# A minibinder interface on a YbaY family lipoprotein

The surface covered by the binder is a patch of β-strands and neighbouring loops on a YbaY family lipoprotein from Mesorhizobium. All structures and binding effects described here are computed, not measured.

Target sequence: MSSPDINGSIDFVDGPPSRPVDISVRLEDTTMLDAPSIVMAETHYRLEPGSTQPVAFVLSVPDEAVEERRQYTLSARAGYLPAGADDASFGTVLSYPWRLGSKTPQRLRLHSFDRD

Starting minibinder, 63 residues: DYYLKKIKYIAKNPNPQERLDAVRNLVQEARRSKVSPEEYQEIINEIKKRLPGVYEELKEYIQ

Modelled complex:
């Protein structure tokens, strides 16, 4: 059985970043309510100002690592470049559940945390 | 702080199930990030303040 790729897009709902950002997209195992989540897959994209939106992503998940009985959740963050210790300035707020075998394109909505 | 800002955005969502799911995932994320006990308590206090119904439903798992 081949490893599933998760395909989707990143939408900056408050408008595109005005400076270059690093976007990270993660799939996490969120099954255990009273425990830390576990990162199953993560990828990064550099986005320049003026790039076309929405930004496409592909997340490759190891086939043997995923189990149908577990709960998986997608999320994304973006922080301004150059990279530092700064907190992410954009991120998903909603829960984006993902099920093994899903072919539905995933649309992740990132909110700007710096607007307030 | 990142987590406190997310809680404020979650609280604006009118959908109760979406709020519950989002807070659950936020706490799991904070635990994975190993935030300090002080920061964790600030997160819990903010949930309790802005989302008391969600807090009551999750309190056995997040305190």
């Amino acid at each position: 059985m081949s490893s599933p790729d998760i395909n989707g897009s990143i939408d900056f709902v408050d408008g595109p970043p005005s400076r270059p950002v690093d976007i990270s997209v993660r799939l996490e195992d969120t099954t255990m309510l009273d425990a830390p989540s576990i990162v199953m897959a993560e990828t990064h994209y550099r986005l320049e100002p003026g790039s076309t939106q929405p930004v496409a992503f592909v997340l490759s998940v190891p086939d043997e690592a995923v189990e149908e009985r577990r709960q998986y959740t997608l999320s994304a963050r973006a922080g301004y470049l150059p990279a530092g210790a700064d907190d992410a300035s954009f991120g998903t707020v909603l829960s984006y559940p993902w099920r093994l075998g899903s072919k539905t394109p995933q649309r992740l909505r990132l909110h700007s945390f710096d607007r307030d | 702080d990142y987590y406190l800002k997310k809680i404020k955005y979650i609280a604006k969502n009118p959908n109760p199930q979406e709020r519950l799911d989002a807070v659950r995932n936020l706490v799991q994320e904070a635990r994975r990030s190993k935030v300090s006990p002080e920061e964790y308590q600030e997160i819990i206090n903010e949930i309790k303040k802005r989302l008391p119904g969600v807090y009551e439903e999750l309190k056995e798992y997040i305190q």

Helix 1 of the binder lies against the target's Arg77, Val93 and Phe113. Helix 2 runs from target Ser95 to the loop spanning Thr30 to Ser37, which helix 4 also touches. Each candidate carries mutations in the binder and is compared with the parent sequence, the best design up to that point.

## The charged strands and the helix 1 face

The predicted verdict on R32E is reduced binding. Binder Arg32 forms a salt bridge with target Glu28, hydrogen-bonds to Ser37 and rests against Val39, although it lies near the like charges of Arg26 and Arg77. Glutamate keeps only a packing contact with Ser37 and sets a negative charge beside Glu28, probably turning attraction into repulsion.

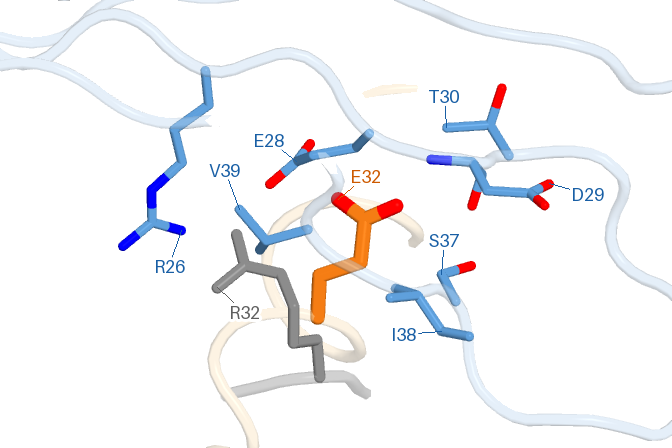
R32E near target Arg26, Glu28, Ser37 and Val39, with the old side chain gray, the new one orange and the target's residues blue. The close-ups each come from a single predicted structure, whose polar contacts are dashed; the description keeps to bonds found in a majority of the models.

With I10V, the computed affinity roughly matches that of the parent sequence. Binder Ile10 only grazes target Val93, while the smaller valine settles against it. Either branched hydrophobic residue seems to serve, and isoleucine stays.

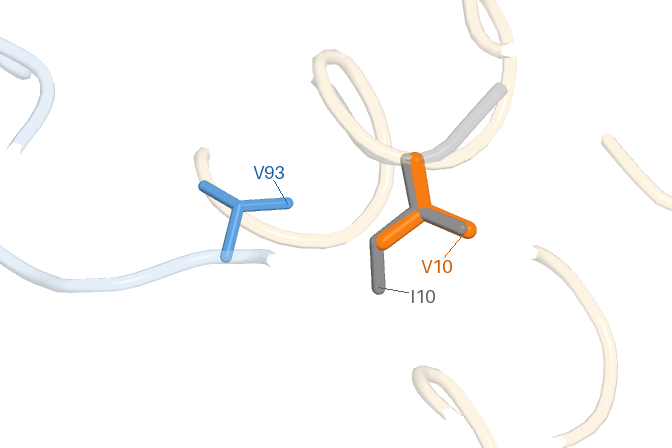
I10V beside target Val93.

When introduced into this binder, K5H has essentially no predicted effect on binding. Histidine retains the lysine's packing against target Phe113 but loses its hydrogen bond to that residue's backbone and its salt bridge with Asp114. These polar contacts appear to add little, perhaps because water competes for them. Lysine is retained.

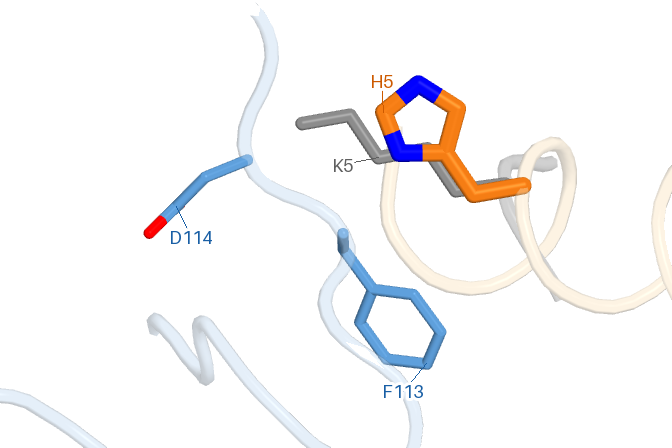
K5H beside target Phe113 and Asp114.

The combination Y2F+N13D+R32K is predicted to be destabilizing for binding. Binder Phe2 preserves the tyrosine's packing with target Arg77, Ala88 and Phe113, but lacks the hydroxyl that bonds to Arg77. Asp13 gives up a marginal contact with target Leu94. As the binder shifts, Lys32 forgoes the salt bridge to target Glu28 and bonds to the backbone of Met32 and Leu33. The loss cannot be assigned to one mutation.

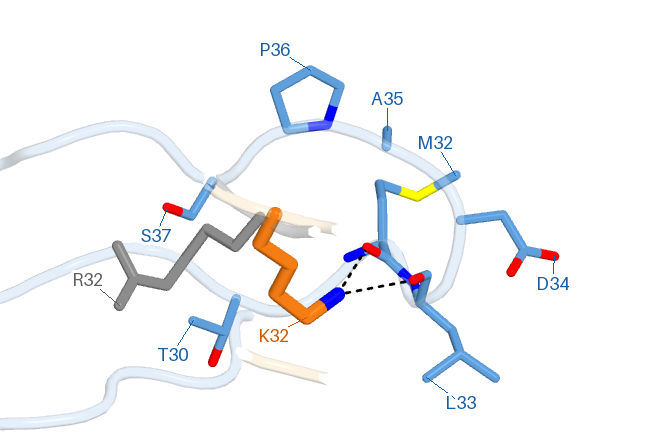
R32K beside target Met32, Leu33 and Ser37, with the old binder laid onto the new pose.

## The Thr30–Ser37 loop and its surroundings

For I10W+R24W+Y61H, the computed verdict is greatly reduced binding. In the parent sequence, Ile10 sits at the edge of target Val93, Arg24 leans on target Leu33, and Tyr61 covers both Leu33 and Asp34. Two bulky tryptophans might crowd the interface, but the candidate cannot be placed reliably on the target, so its contacts offer no explanation.

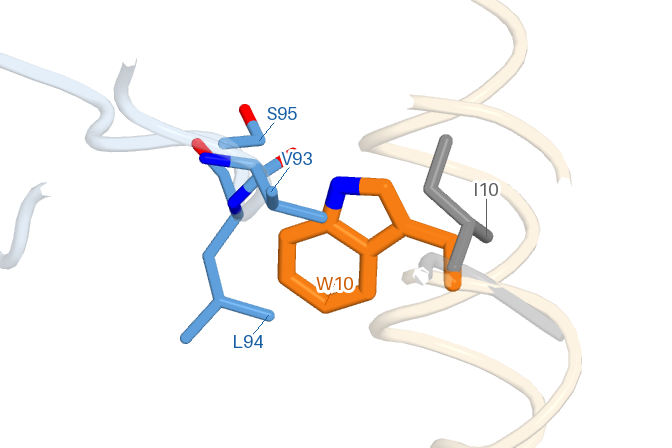
I10W near target Val93, Leu94 and Ser95, with the variant laid onto the earlier design's pose.

With Y2S+D21S+Q28I, predicted affinity falls far below that of the parent sequence. Serine removes the ring that binder Tyr2 lays against target Arg77 and Phe113, and isoleucine cannot supply the side-chain hydrogen bonds of binder Gln28 to the backbone of target Thr30 and Met32. Binder Asp21 has only a faint contact with target Ser95 to lose. The binding mode is again uncertain, and the three effects cannot be separated.

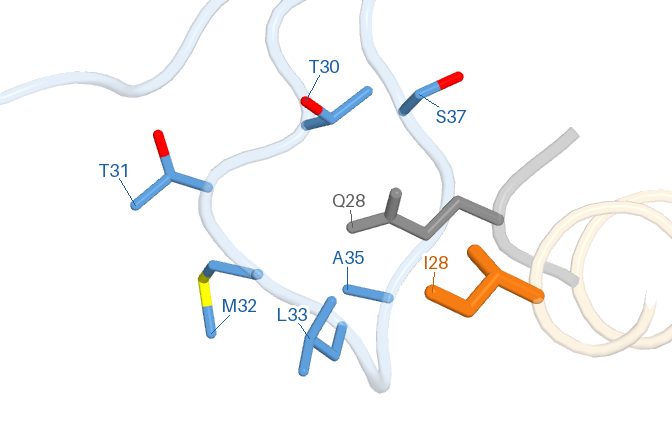
Q28I among target Thr30, Met32, Leu33 and Ser37.

Introducing R31N is predicted to impair binding. Binder Arg31 extends along target Asp34, Ala35 and Pro36 and hydrogen-bonds to the Asp34 backbone. The shorter asparagine makes no lasting contact, and the binder shifts, losing the contact of its Arg24 with target Leu33 and the bond from its Asn25 to target Ser95.

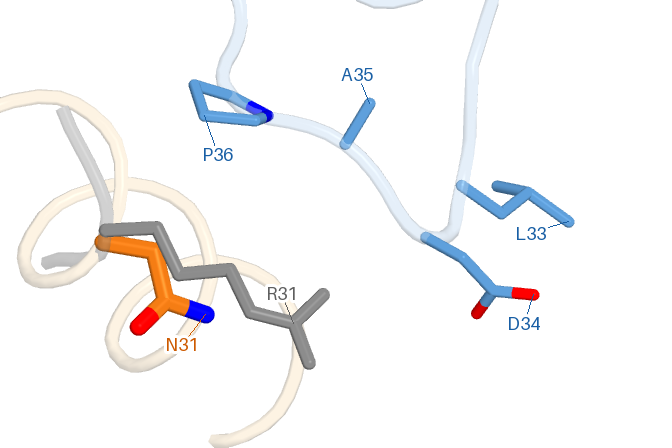
R31N beside target Asp34, Ala35 and Pro36.

R31T is modelled as destabilizing for binding. Threonine touches target Pro36 but loses the arginine's other contacts. Taken with the asparagine result, this suggests that the position needs a long side chain able to lie along the loop and reach its backbone. The starting design remains the parent sequence.

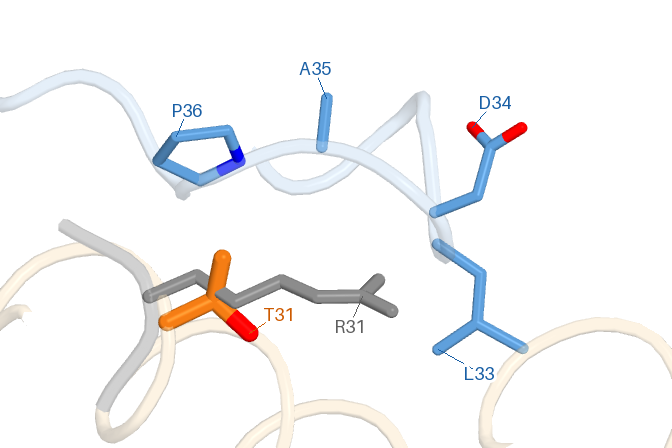
R31T beside target Asp34, Ala35 and Pro36.

## The edge of helix 1

The predicted verdict on K12A is improved binding. Neither lysine nor alanine at this binder position holds a steady contact with the target, so the contacts do not explain the gain. Alanine's strong helix preference may help helix 1 keep its shape. This candidate becomes the parent sequence.

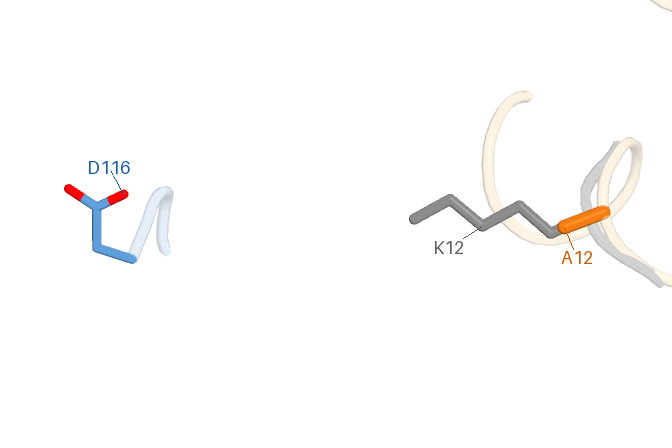
K12A with target Asp116.

## Helix 2 against the loop and strands

With Q28M, computed affinity drops sharply relative to the parent sequence. Binder Gln28 bonds to the backbone of target Thr30 and Met32, nestles against Thr30 and Ser37, and makes a main-chain hydrogen bond with Ser37. Methionine here touches only target Leu33. In this setting, it apparently fails to repay the lost hydrogen bonds with enough packing.

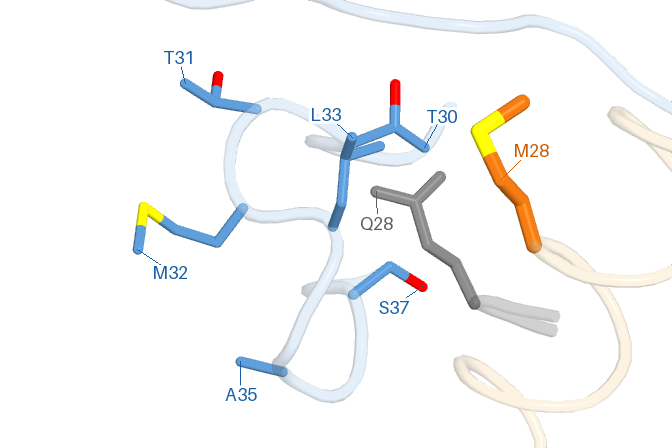
Q28M among target Thr30, Met32, Leu33 and Ser37.

When introduced alone, R32N is predicted to impair binding severely. Asparagine still touches target Ser37, but exchanges the arginine's salt bridge with Glu28 for a hydrogen bond, and loses the bond to Ser37 and the contact with Val39. Its shorter, neutral side chain seems a poor substitute while the neighbouring binder residues are unchanged.

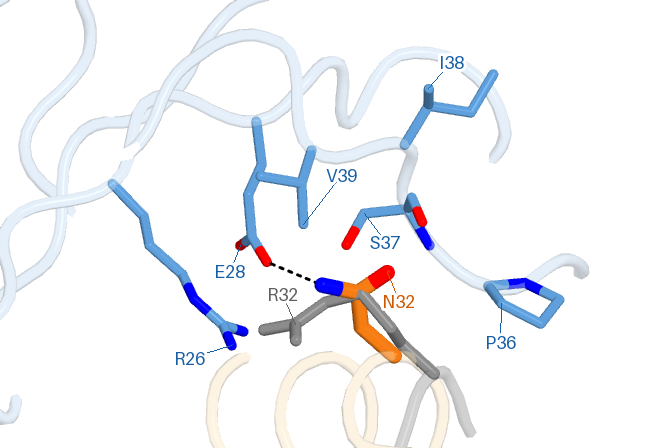
R32N near target Arg26, Glu28, Ser37 and Val39.

The combination Q28M+R32N+Y61K is predicted to be stabilizing for binding. Binder Met28 now fits among target Thr30, Met32, Leu33 and Ser37, with the main-chain bond to Ser37 intact. Asn32 simply rests against target Ser37, while Lys61 keeps the tyrosine's contacts with target Leu33 and Asp34 and adds a salt bridge to Asp34. Elsewhere, binder Val27 and Asn25 reach target Leu33 and Thr73 respectively, and binder Glu29 loses its salt bridge with target Arg77.

Two of these mutations are strongly unfavourable alone, so the effects are not additive. A smaller residue at binder position 32 may let methionine settle into the loop, but Y61K is never tested separately, and the gain belongs to the set. All three enter the parent sequence.

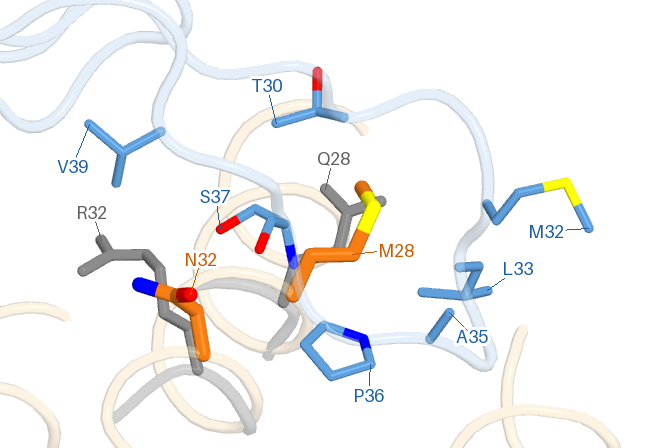
Q28M and R32N against target Thr30, Met32, Leu33, Pro36 and Ser37.

For E29L, the computed verdict is reduced binding. Binder Glu29 now lies close to the like charge of target Glu28. Leucine removes that repulsion and packs against Glu28 and Thr73, but may shield the target's carboxylate from water without offering it a hydrogen-bond partner.

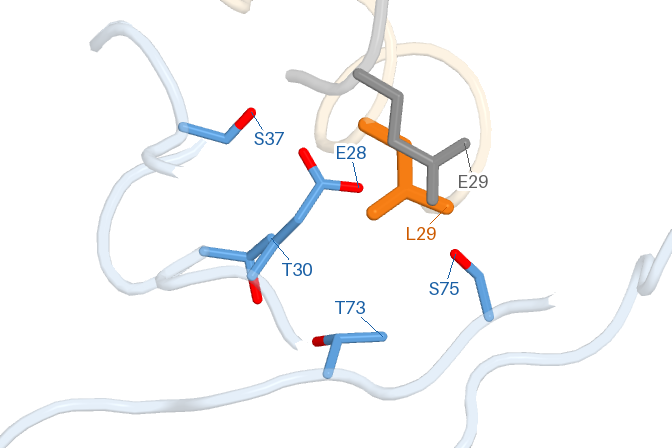
E29L beside target Glu28 and Thr73.

## Aromatic and aliphatic contacts across the helices

With Y2W+Y3E+N32F, predicted affinity is far lower than that of the parent sequence. Binder Trp2 touches target Phe113 but loses the tyrosine's contacts with Arg77 and Ala88. Glu3, despite its complementary charge, does not replace the hydrogen bond that binder Tyr3 makes to target Arg77 in the parent sequence. Phe32 leaves target Ser37 for Asp34, Ala35 and Pro36. Any of these changes could contribute.

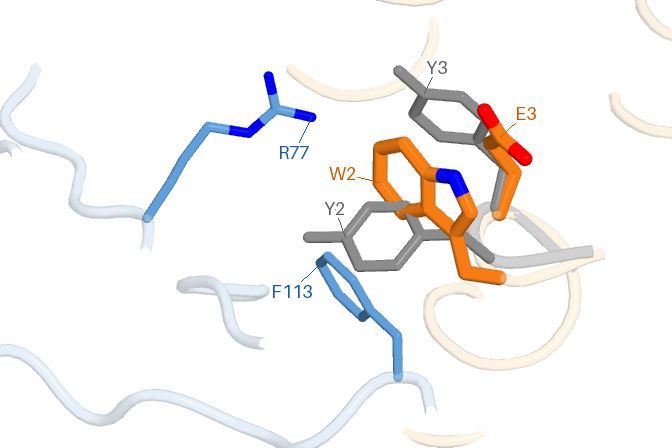
Y2W and Y3E near target Arg77 and Phe113, with the old binder laid onto the new pose.

Introducing L58R is predicted to impair binding greatly. Leu58, on binder helix 4, presses against target Leu33. Arginine makes no stable contact, and binder Arg24 also loses its hold on Leu33. A charged group probably disrupts the nonpolar cradle around this target leucine.

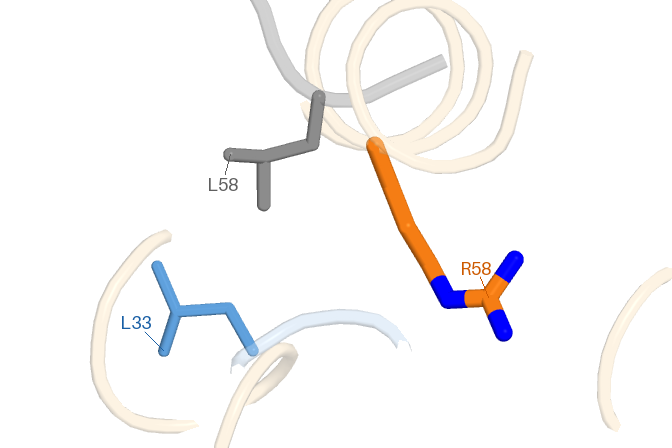
L58R beside target Leu33.

## The two faces of helix 2

E29Q is modelled as stabilizing for binding. Glutamine keeps the shape of the binder's glutamate, drops its charge, and both touches and hydrogen-bonds to target Glu28. The backbone at binder Asp21 and Ala22 also gains bonds to target Ser95. Since leucine removes the charge without benefit, the likely requirement is a neutral hydrogen-bond donor. E29Q joins the parent sequence.

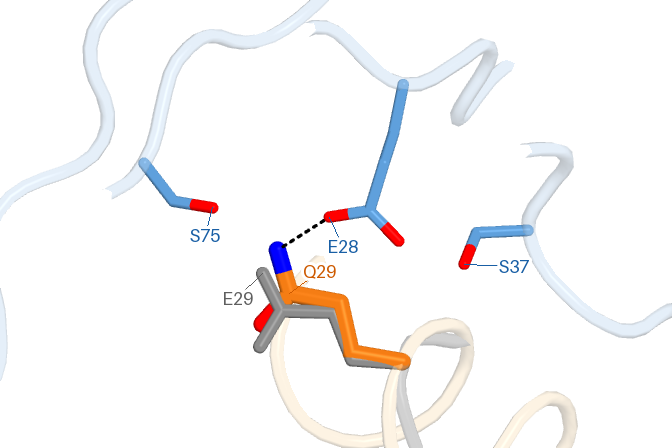
E29Q beside target Glu28, Ser37 and Ser75.

The predicted verdict on L26A is greatly reduced binding. Neither residue at this binder position contacts the target steadily, yet the bonds from binder Asp21 and Ala22 to target Ser95 disappear, as does that from binder Tyr9 to the target's Ser112 backbone. Leucine may support the binder's core and hold its helices in place, so that truncating it acts indirectly.

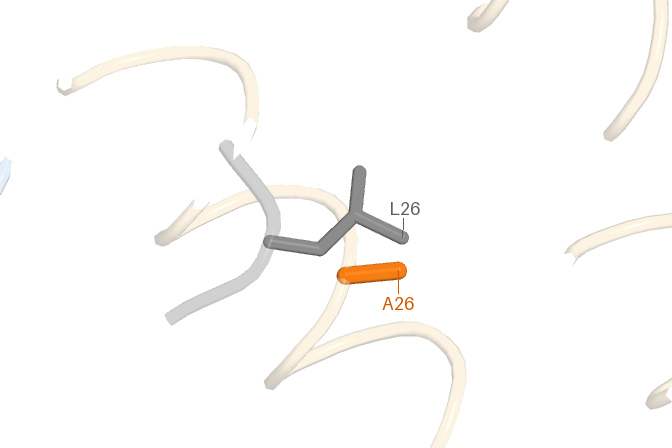
L26A, with no target residue close enough to be drawn.

## The interface as a whole

The best design carries K12A+Q28M+E29Q+R32N+Y61K. It is predicted to bind far better than the starting design, and its interface is modelled with confidence.

Final sequence: DYYLKKIKYIAANPNPQERLDAVRNLVMQARNSKVSPEEYQEIINEIKKRLPGVYEELKEKIQ

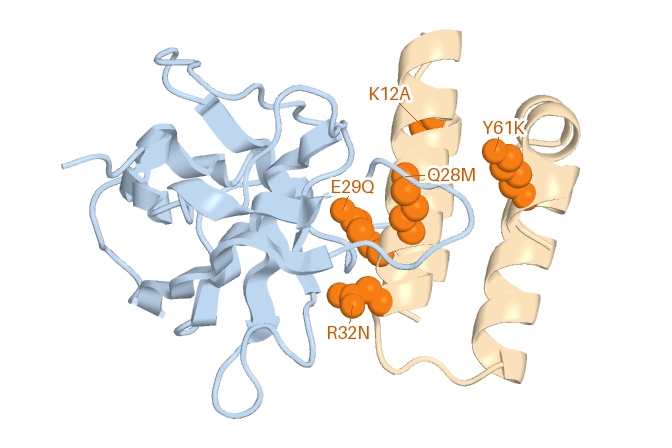
The whole final complex, with the target pale blue, the binder pale orange and the side chains that differ from the start as orange spheres.

The predictions favor a binder that grips the target's Thr30–Ser37 loop. Target Leu33 is cradled by binder Arg24, Val27, Met28, Leu58, Lys61 and Ile62, and position 58 is best kept nonpolar. Position 31 calls for a long side chain such as arginine to follow target Asp34 through Pro36. Methionine at 28 and asparagine at 32 are favored together and with Lys61, although that lysine's salt bridge does not persist in the final model. Facing target Glu28, binder position 29 prefers a neutral amide.

On helix 1, Tyr2, Lys6 and Tyr9 cover the region around target Arg77, Val93 and Phe113, though none is tested alone. Positions 5 and 10 tolerate the modest changes tried, and alanine is favored at 12. The predictions argue against an acid near target Glu28, leucine at binder position 29, a short residue at 31, arginine at 58, truncation of binder Leu26, and introducing Q28M or R32N on its own.